# Side-chain recognition between a nanobody and a metal-binding protein

The target is a metal-binding protein from Rhodospirillales, or possibly one domain of it.

Target sequence: MTVELVICETCRRPEDPPEAIRPGAELVALMERALADAPDLAAQVRLRPMRCLMSCRRACAVAVRAATRMSYVLGDMAPDEVTVETLTAYLRAYAATADGIVPFKQWPQGVKGRFVSRLPPLEE

Starting nanobody, numbered sequentially rather than by an antibody scheme: QLQLVESGGGLVQAGGSMRLSCAASGSVLYYYMGWHRQAPGKQRELVAAILVRYIRYDDSVKGRFTISRDNTKNTVYLQMNSLKVEDTAVYYCARRERVYRRYYYWGQGTQVTVSS

In silico complex, binder last:
Amino acid sequence: MTVELVICETCRRPEDPPEAIRPGAELVALMERALADAPDLAAQVRLRPMRCLMSCRRACAVAVRAATRMSYVLGDMAPDEVTVETLTAYLRAYAATADGIVPFKQWPQGVKGRFVSRLPPLEE
Amino acid sequence: QLQLVESGGGLVQAGGSMRLSCAASGSVLYYYMGWHRQAPGKQRELVAAILVRYIRYDDSVKGRFTISRDNTKNTVYLQMNSLKVEDTAVYYCARRERVYRRYYYWGQGTQVTVSS
Repeated sequence: MTVELVICETCRRPEDPPEAIRPGAELVALMERALADAPDLAAQVRLRPMRCLMSCRRACAVAVRAATRMSYVLGDMAPDEVTVETLTAYLRAYAATADGIVPFKQWPQGVKGRFVSRLPPLEE
Repeated sequence: QLQLVESGGGLVQAGGSMRLSCAASGSVLYYYMGWHRQAPGKQRELVAAILVRYIRYDDSVKGRFTISRDNTKNTVYLQMNSLKVEDTAVYYCARRERVYRRYYYWGQGTQVTVSS
């Protein structure tokens, strides 16, 4: 059904100026624009900003999940065009699965080495 | 080509209020928009920033200045209250190009002068 993209909107890097809008918030805005520009993807994906995913050491952190599917946390998602393209491609592949497990040969290059953790679906 | 035009500056007494406007020739909603200021002999400094719903202020203006946006008019505002002589500067509207993070589009600036 609906795939949820959770983005840590409070993620920052230690070198970032304290008065700047945080990289996590920039990633939210980039993905909001990407979904606004892709109605087919926006029909399947809900963006959910969140204050903290407890993965700040690998900023920026995101999670991808859906009912009855494996959930994944990814790190090192910088707020740039390459990350937007990577997440968009991954979300399409994830949405096409029944169990949330995208075969390795279908992974966009930008997710390789960036998975932090995974969680099984809640039992129904 | 994105153009940014600031307006609303002028002379105001200390303790007074003023509202600056930044009219953009393109969308402002999904872009990092900011107000910067530069006093004579000083470096340009970020005053306030807005991106979608996220807002940040420099500590020197918190509680006195409010940044806002009207997406239908592609305009960003800076409401300045309780103005101090130290707020005297040229105020610039800027849009940071998020794709490269190093590019800024700048307006021409509007002078704000706070008299005691």

All structures and binding changes here come from computed predictions of each variant's interface, not from measurements.

## CDR2 and its neighbours

The first step makes three mutations in the binder: R to L at position 53, Y to R at position 54 and R to P at position 98. Predicted affinity turns out lower than that of the starting design. In CDR2, R53 originally forms a salt bridge with target E32, while Y54 hydrogen-bonds to target E9 and lies against E9, I21, A25 and V28. R98, in CDR3, has no stable partner. The variant cannot be placed reliably on the target, and no single mutation can be blamed. The starting design remains the parent, the best design so far, on which the next step builds.

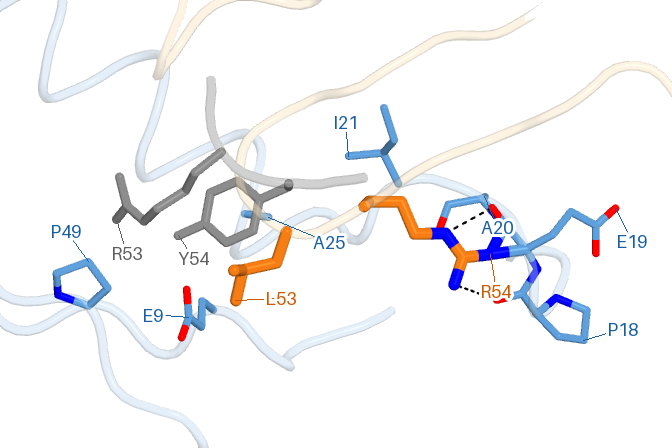
Y to R at position 54 and R to L at position 53, with old side chains gray, new ones orange and target residues, including E9, I21 and A25, blue. Throughout, dashed lines are the polar contacts of just the one model drawn; only those that persist from model to model count as bonds in the text.

Against the parent, Y to F at position 54 is predicted to give a poorer binder. Phenylalanine keeps the ring but lacks the hydroxyl that can bond to target E9. That bond probably matters, although the variant yields no dependable model to confirm it.

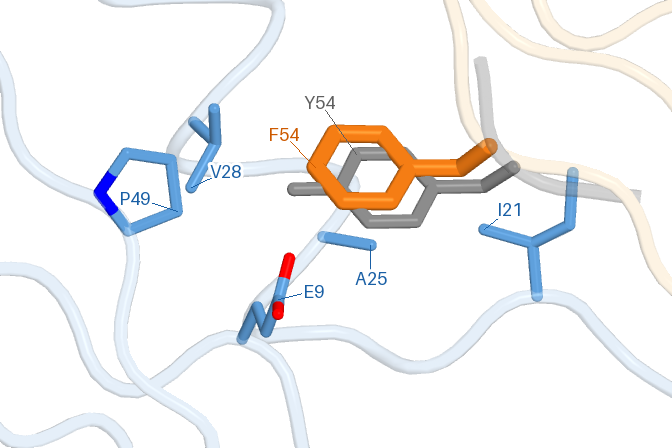
Y to F at position 54, beside target E9, I21, A25 and V28.

With A to M at position 49, binding is expected to decrease. The parent's alanine rests against target I21. Methionine is also nonpolar but much longer, so crowding is a possible cause; its own contacts remain uncertain.

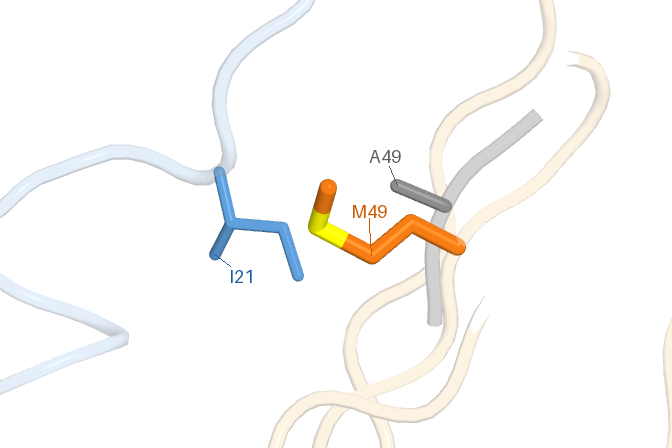
A to M at position 49, beside target I21.

The variant with L to K at position 51 is predicted to lose affinity. Binder L51 fits against target I21, E26 and A29. Lysine could in principle pair with the glutamate, but no convincing complex emerges, which suggests that this site prefers nonpolar packing to an added charge.

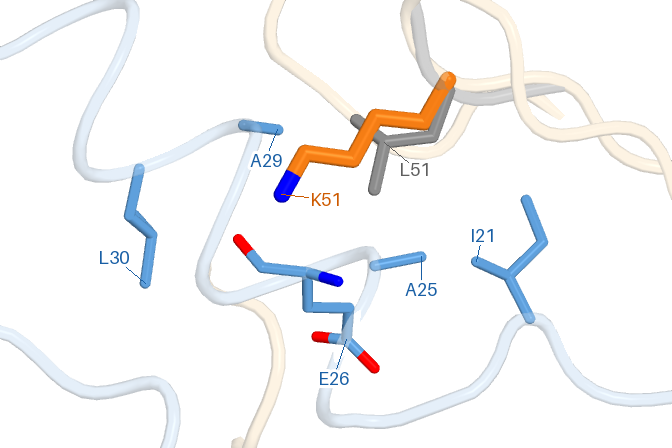
L to K at position 51, overlaid on the parent's pose near target I21, E26 and A29.

The next step combines Y to K at position 30, Y to K at position 54 and R to H at position 96, and computed affinity comes out lower. In the parent, Y30 of CDR1 leans on target E32 and R33, Y54 bonds to target E9, and R96 of CDR3 forms a salt bridge with target E26. With all three loops altered and the variant's placement unclear, the effects cannot be separated.

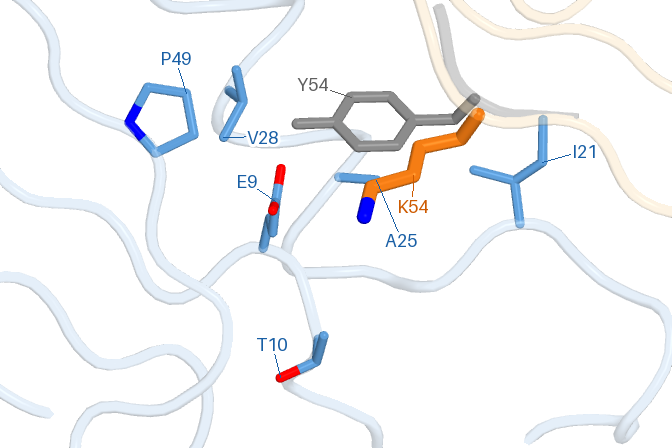
Y to K at position 54, overlaid on the parent's pose near target E9, I21, A25 and V28.

## CDR1 opposite target E26

Y to N at position 32 is predicted to make the nanobody a far better binder. The tyrosine hydrogen-bonds to the backbone of target I21 and contacts I21 and E26. Asparagine instead bonds to and rests on E26, a helix residue that gives up its salt bridge with binder R96. In CDR3, V99 now reaches target P23, and Y100 reaches target R13 and P23. The compact amide plausibly suits the glutamate while letting CDR3 settle closer. This variant becomes the parent.

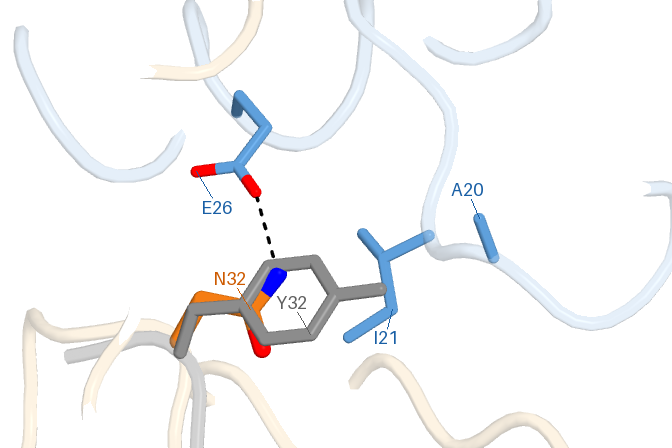
Y to N at position 32, beside target A20, I21 and E26.

## CDR2 opposite target E9 and A20

Once Y to V at position 54 is introduced, binding is expected to fall relative to the new parent. The tyrosine bonds to target E9 and covers E9, A25 and V28, whereas valine contacts only target I21. A short nonpolar side chain apparently cannot span both the acid and the helix surface.

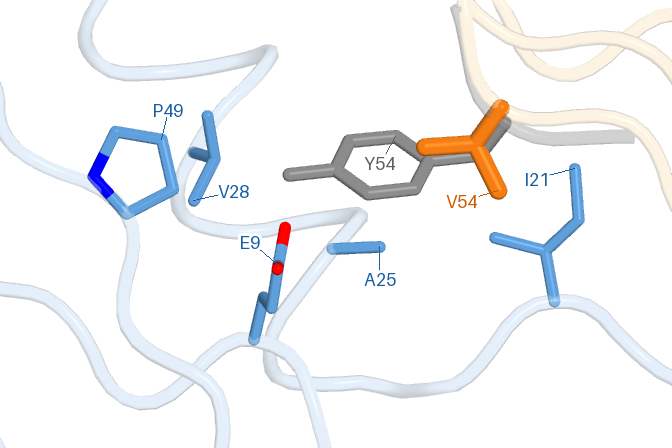
Y to V at position 54, among target E9, I21, A25 and V28.

The variant carrying Y to S at position 54 is predicted to lose a great deal of affinity. It has no well-defined bound arrangement. Serine retains a hydroxyl, but it is probably too short either to reach target E9 or to replace the ring against A25 and V28.

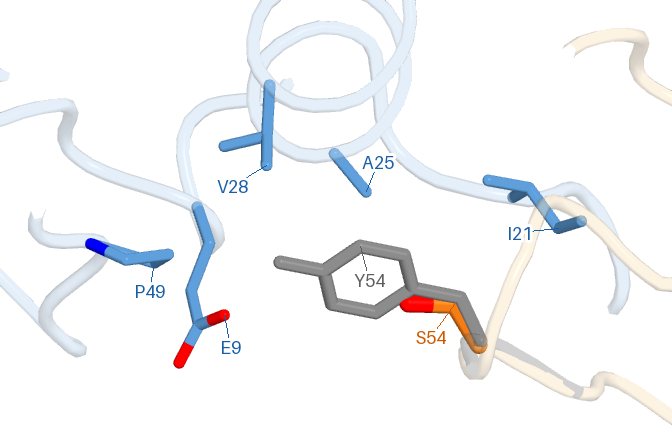
Y to S at position 54, overlaid on the parent's pose near target E9, A25 and V28.

Following R to Y at position 56, modelled affinity is higher. The arginine bonds to the backbone of target P18 and runs along E19, A20 and I21, but its positive charge sits close to target R22. Tyrosine simply rests on A20. Meanwhile, target E19 loses its contact with binder L46 and gains a salt bridge with binder R96. Relief of repulsion and the new ion pair may outweigh the lost contacts. Y56 joins N32 in the parent.

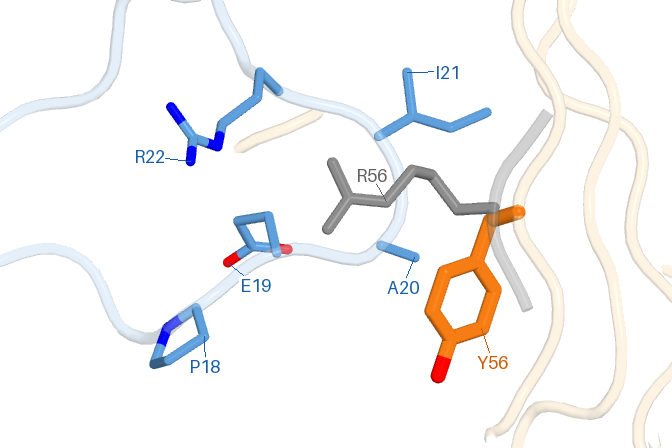
R to Y at position 56, beside target P18, E19, A20, I21 and R22.

## Along the target helix

Compared with this parent, Y to I at position 30 is predicted to leave a far poorer binder. Binder Y30 stretches across target E32, R33 and A36, while the isoleucine variant finds no reliable placement. A broad, flat ring may cover these helix side chains in a way that a branched aliphatic group cannot.

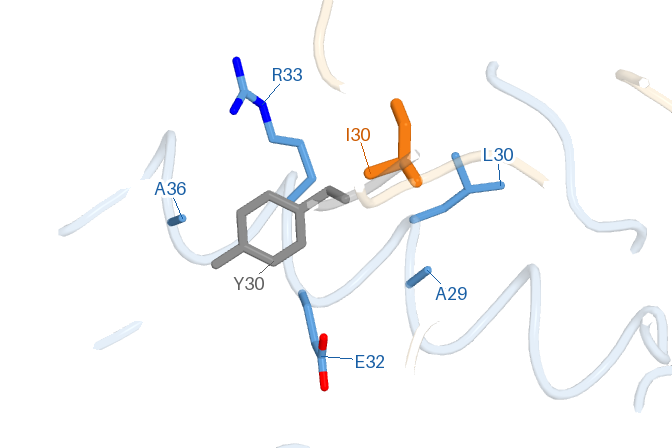
Y to I at position 30, beside target E32, R33 and A36.

When Y to K at position 54 is made alone, binding is expected to drop sharply. Lysine does form a salt bridge with target E9, but the ring's packing against I21, A25 and V28 disappears, and binder Y30 loses touch with target A36. Taken with phenylalanine, valine and serine, this suggests that the site needs a polar tip and a broad nonpolar surface together.

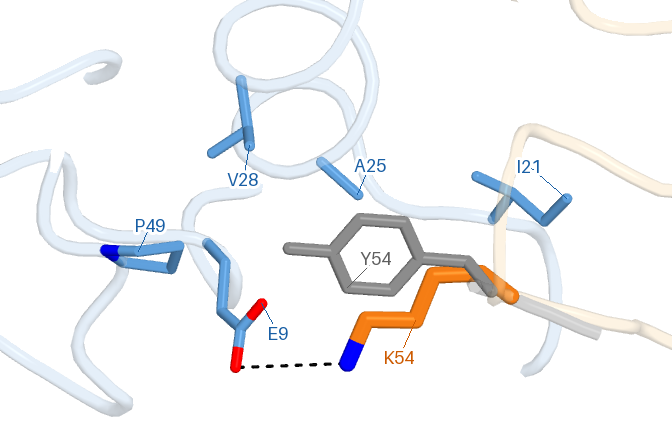
Y to K at position 54, among target E9, I21, A25 and V28.

The variant with N to W at position 32 is computed to lose affinity. The hydrogen bond to target E26 gives way to a glancing contact with I21. Binder Y31 loses its bond to target R33, binder Y100 leaves target P23, and binder R96 switches from target E19 to E26. The bulky indole seems to disturb its neighbours while adding little itself.

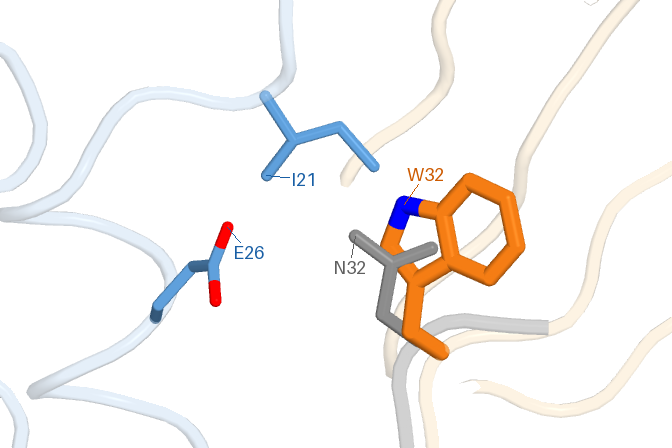
N to W at position 32, beside target I21 and E26.

After Y to Q at position 30, predicted affinity is much lower. Of the tyrosine's target partners, E32, R33 and A36, glutamine keeps only R33. Binder Y31, V52 and Y100 also lose their packing against target R33, A29 and P23, respectively. Since neither isoleucine nor glutamine can stand in for it, the ring may help seat the whole binder on the helix.

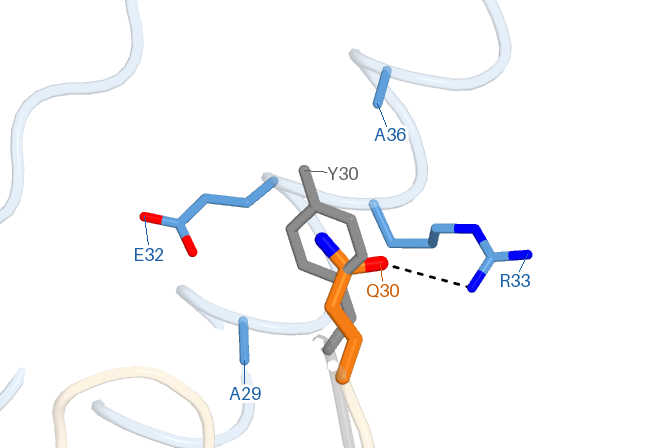
Y to Q at position 30, beside target A29, E32, R33 and A36.

## CDR3 and the adjoining loops

Y to F at position 100 is predicted to leave binding about unchanged. The tyrosine lies against target R13, P23 and P79, whereas phenylalanine makes no persistent contact. Target E19 loses its salt bridge with binder R96, gains contact with binder Y56 and comes near the like charge of binder D59. These contacts do not explain the level outcome. The parent keeps Y100.

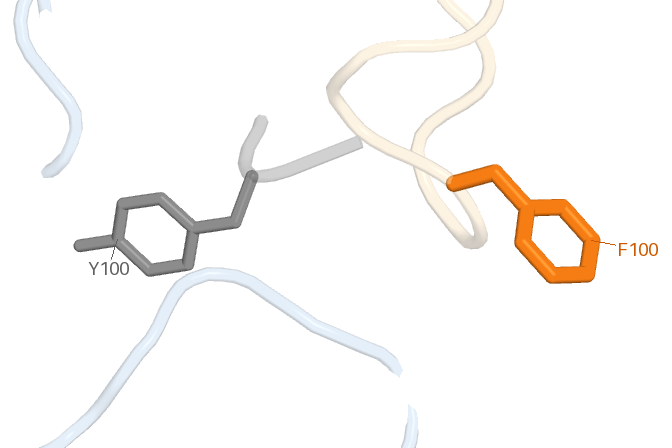
Y to F at position 100, with the parent overlaid on the variant's pose and no target residue near enough to draw.

With N to F at position 32, I to Y at position 50 and R to Y at position 98 together, binding is expected to decrease. Binder F32 contacts target I21 in place of the bond to E26, and position 50 loses its faint touch on I21. Y98, unlike the arginine, reaches target L30, D80 and E81. Elsewhere, binder Y31 loses its bond to target R33, binder Y54 leaves target V28, and binder R96 moves from target E19 to E26. The pattern resembles that of tryptophan at position 32, but this step does not isolate a cause.

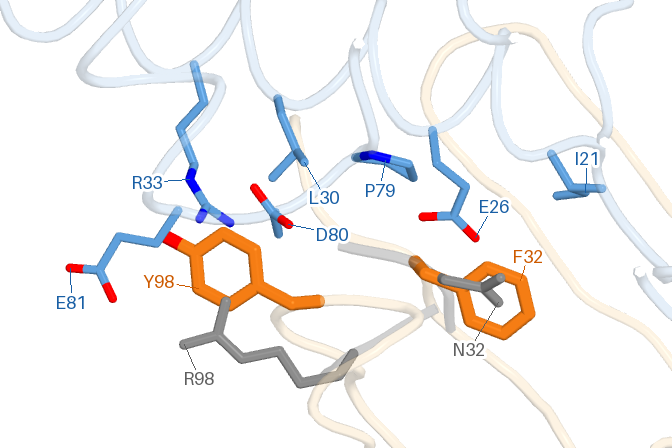
R to Y at position 98 and N to F at position 32, with target I21, E26, L30, D80 and E81.

The variant with N to S at position 32 is predicted to suffer a large loss of affinity. Serine only grazes target I21 and makes no bond to E26, which pairs with binder R96. Binder L46 gains contact with target A20, but binder Y30 and Y54 lose target A36 and I21, respectively. Small size alone thus seems insufficient at position 32, where the reach and bonding geometry of the amide probably count.

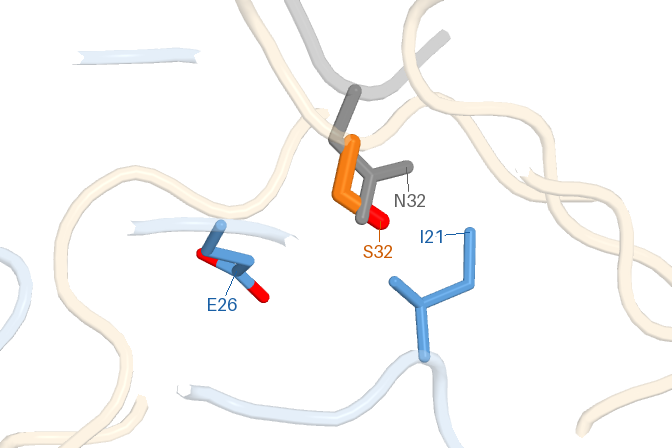
N to S at position 32, beside target I21 and E26.

Following V to Y at position 52, R to G at position 98 and V to G at position 99, predicted affinity turns out higher. Where binder V52 touches target A29, tyrosine lies against V28 and E32 and hydrogen-bonds to E32, which loses its salt bridge with binder R53. Position 98 has no stable contact before or after, and G99 only brushes target E26 and P79, against which the valine packs. Binder R96 gains a salt bridge with target E26, and binder R102 gains one with target E19. The new ring may fit the helix better, and the glycines may free CDR3 to position its arginines, but the credit cannot be divided. All three mutations are kept.

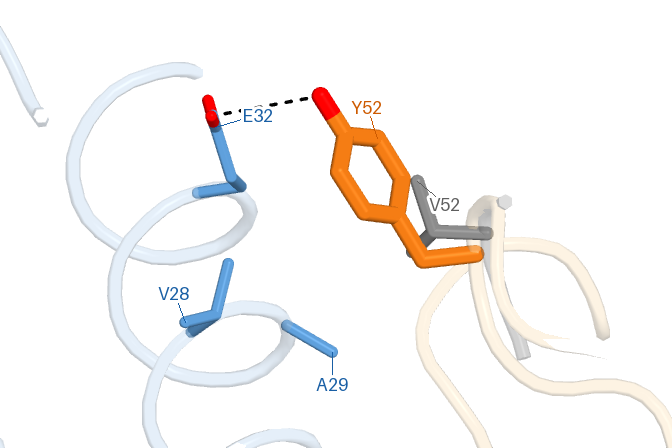
V to Y at position 52, beside target V28, A29 and E32.

## The whole interface

This last variant is the best of the series, differing from the start by N32, Y52, Y56, G98 and G99. It is predicted to bind far better than the starting design, with moderate confidence in the modelled interface.

Final sequence: QLQLVESGGGLVQAGGSMRLSCAASGSVLYYNMGWHRQAPGKQRELVAAILYRYIYYDDSVKGRFTISRDNTKNTVYLQMNSLKVEDTAVYYCARREGGYRRYYYWGQGTQVTVSS

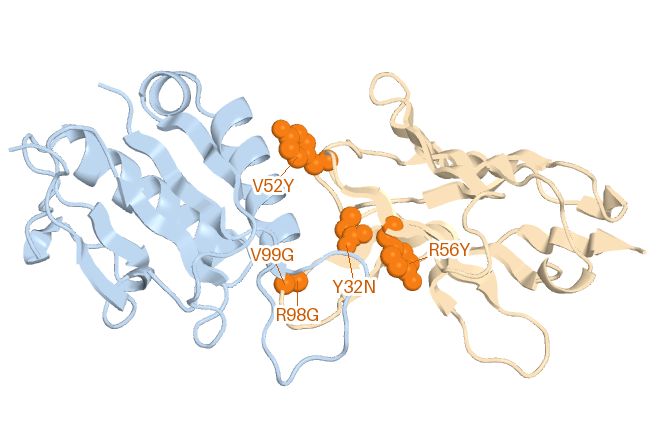
The final complex, with the target pale blue, the binder pale orange and side chains that differ from the start shown as orange spheres.

The predictions favor tyrosines laid along the target helix. Binder Y30 covers target E32, R33 and A36, and binder Y54 combines a bond to target E9 with packing on I21, A25 and V28. Nearby, nonpolar L51 rests on target I21, E26 and A29, while binder Y31 and Y52 bond to target R33 and E32, respectively, although neither of these two tyrosines is tested alone. At binder position 32, asparagine is preferred to serine and to the aromatic residues tried, even though its bond to target E26 is not among the final model's steady contacts.

Positive charge is favored only in certain places. Binder R96 pairs with target E19 and E26, R102 with target E19, and R53 now with target E9, but position 56, near target R22, does better with neutral tyrosine. Binder Y100 contacts target R13, P23, A78 and P79 and bonds to the backbone of A59 and C60, yet phenylalanine does about as well in an earlier parent, so its importance is uncertain. The predictions argue against methionine at binder position 49, lysine at 51, and every replacement tried for the tyrosines at 30 and 54, even one that offers a salt bridge.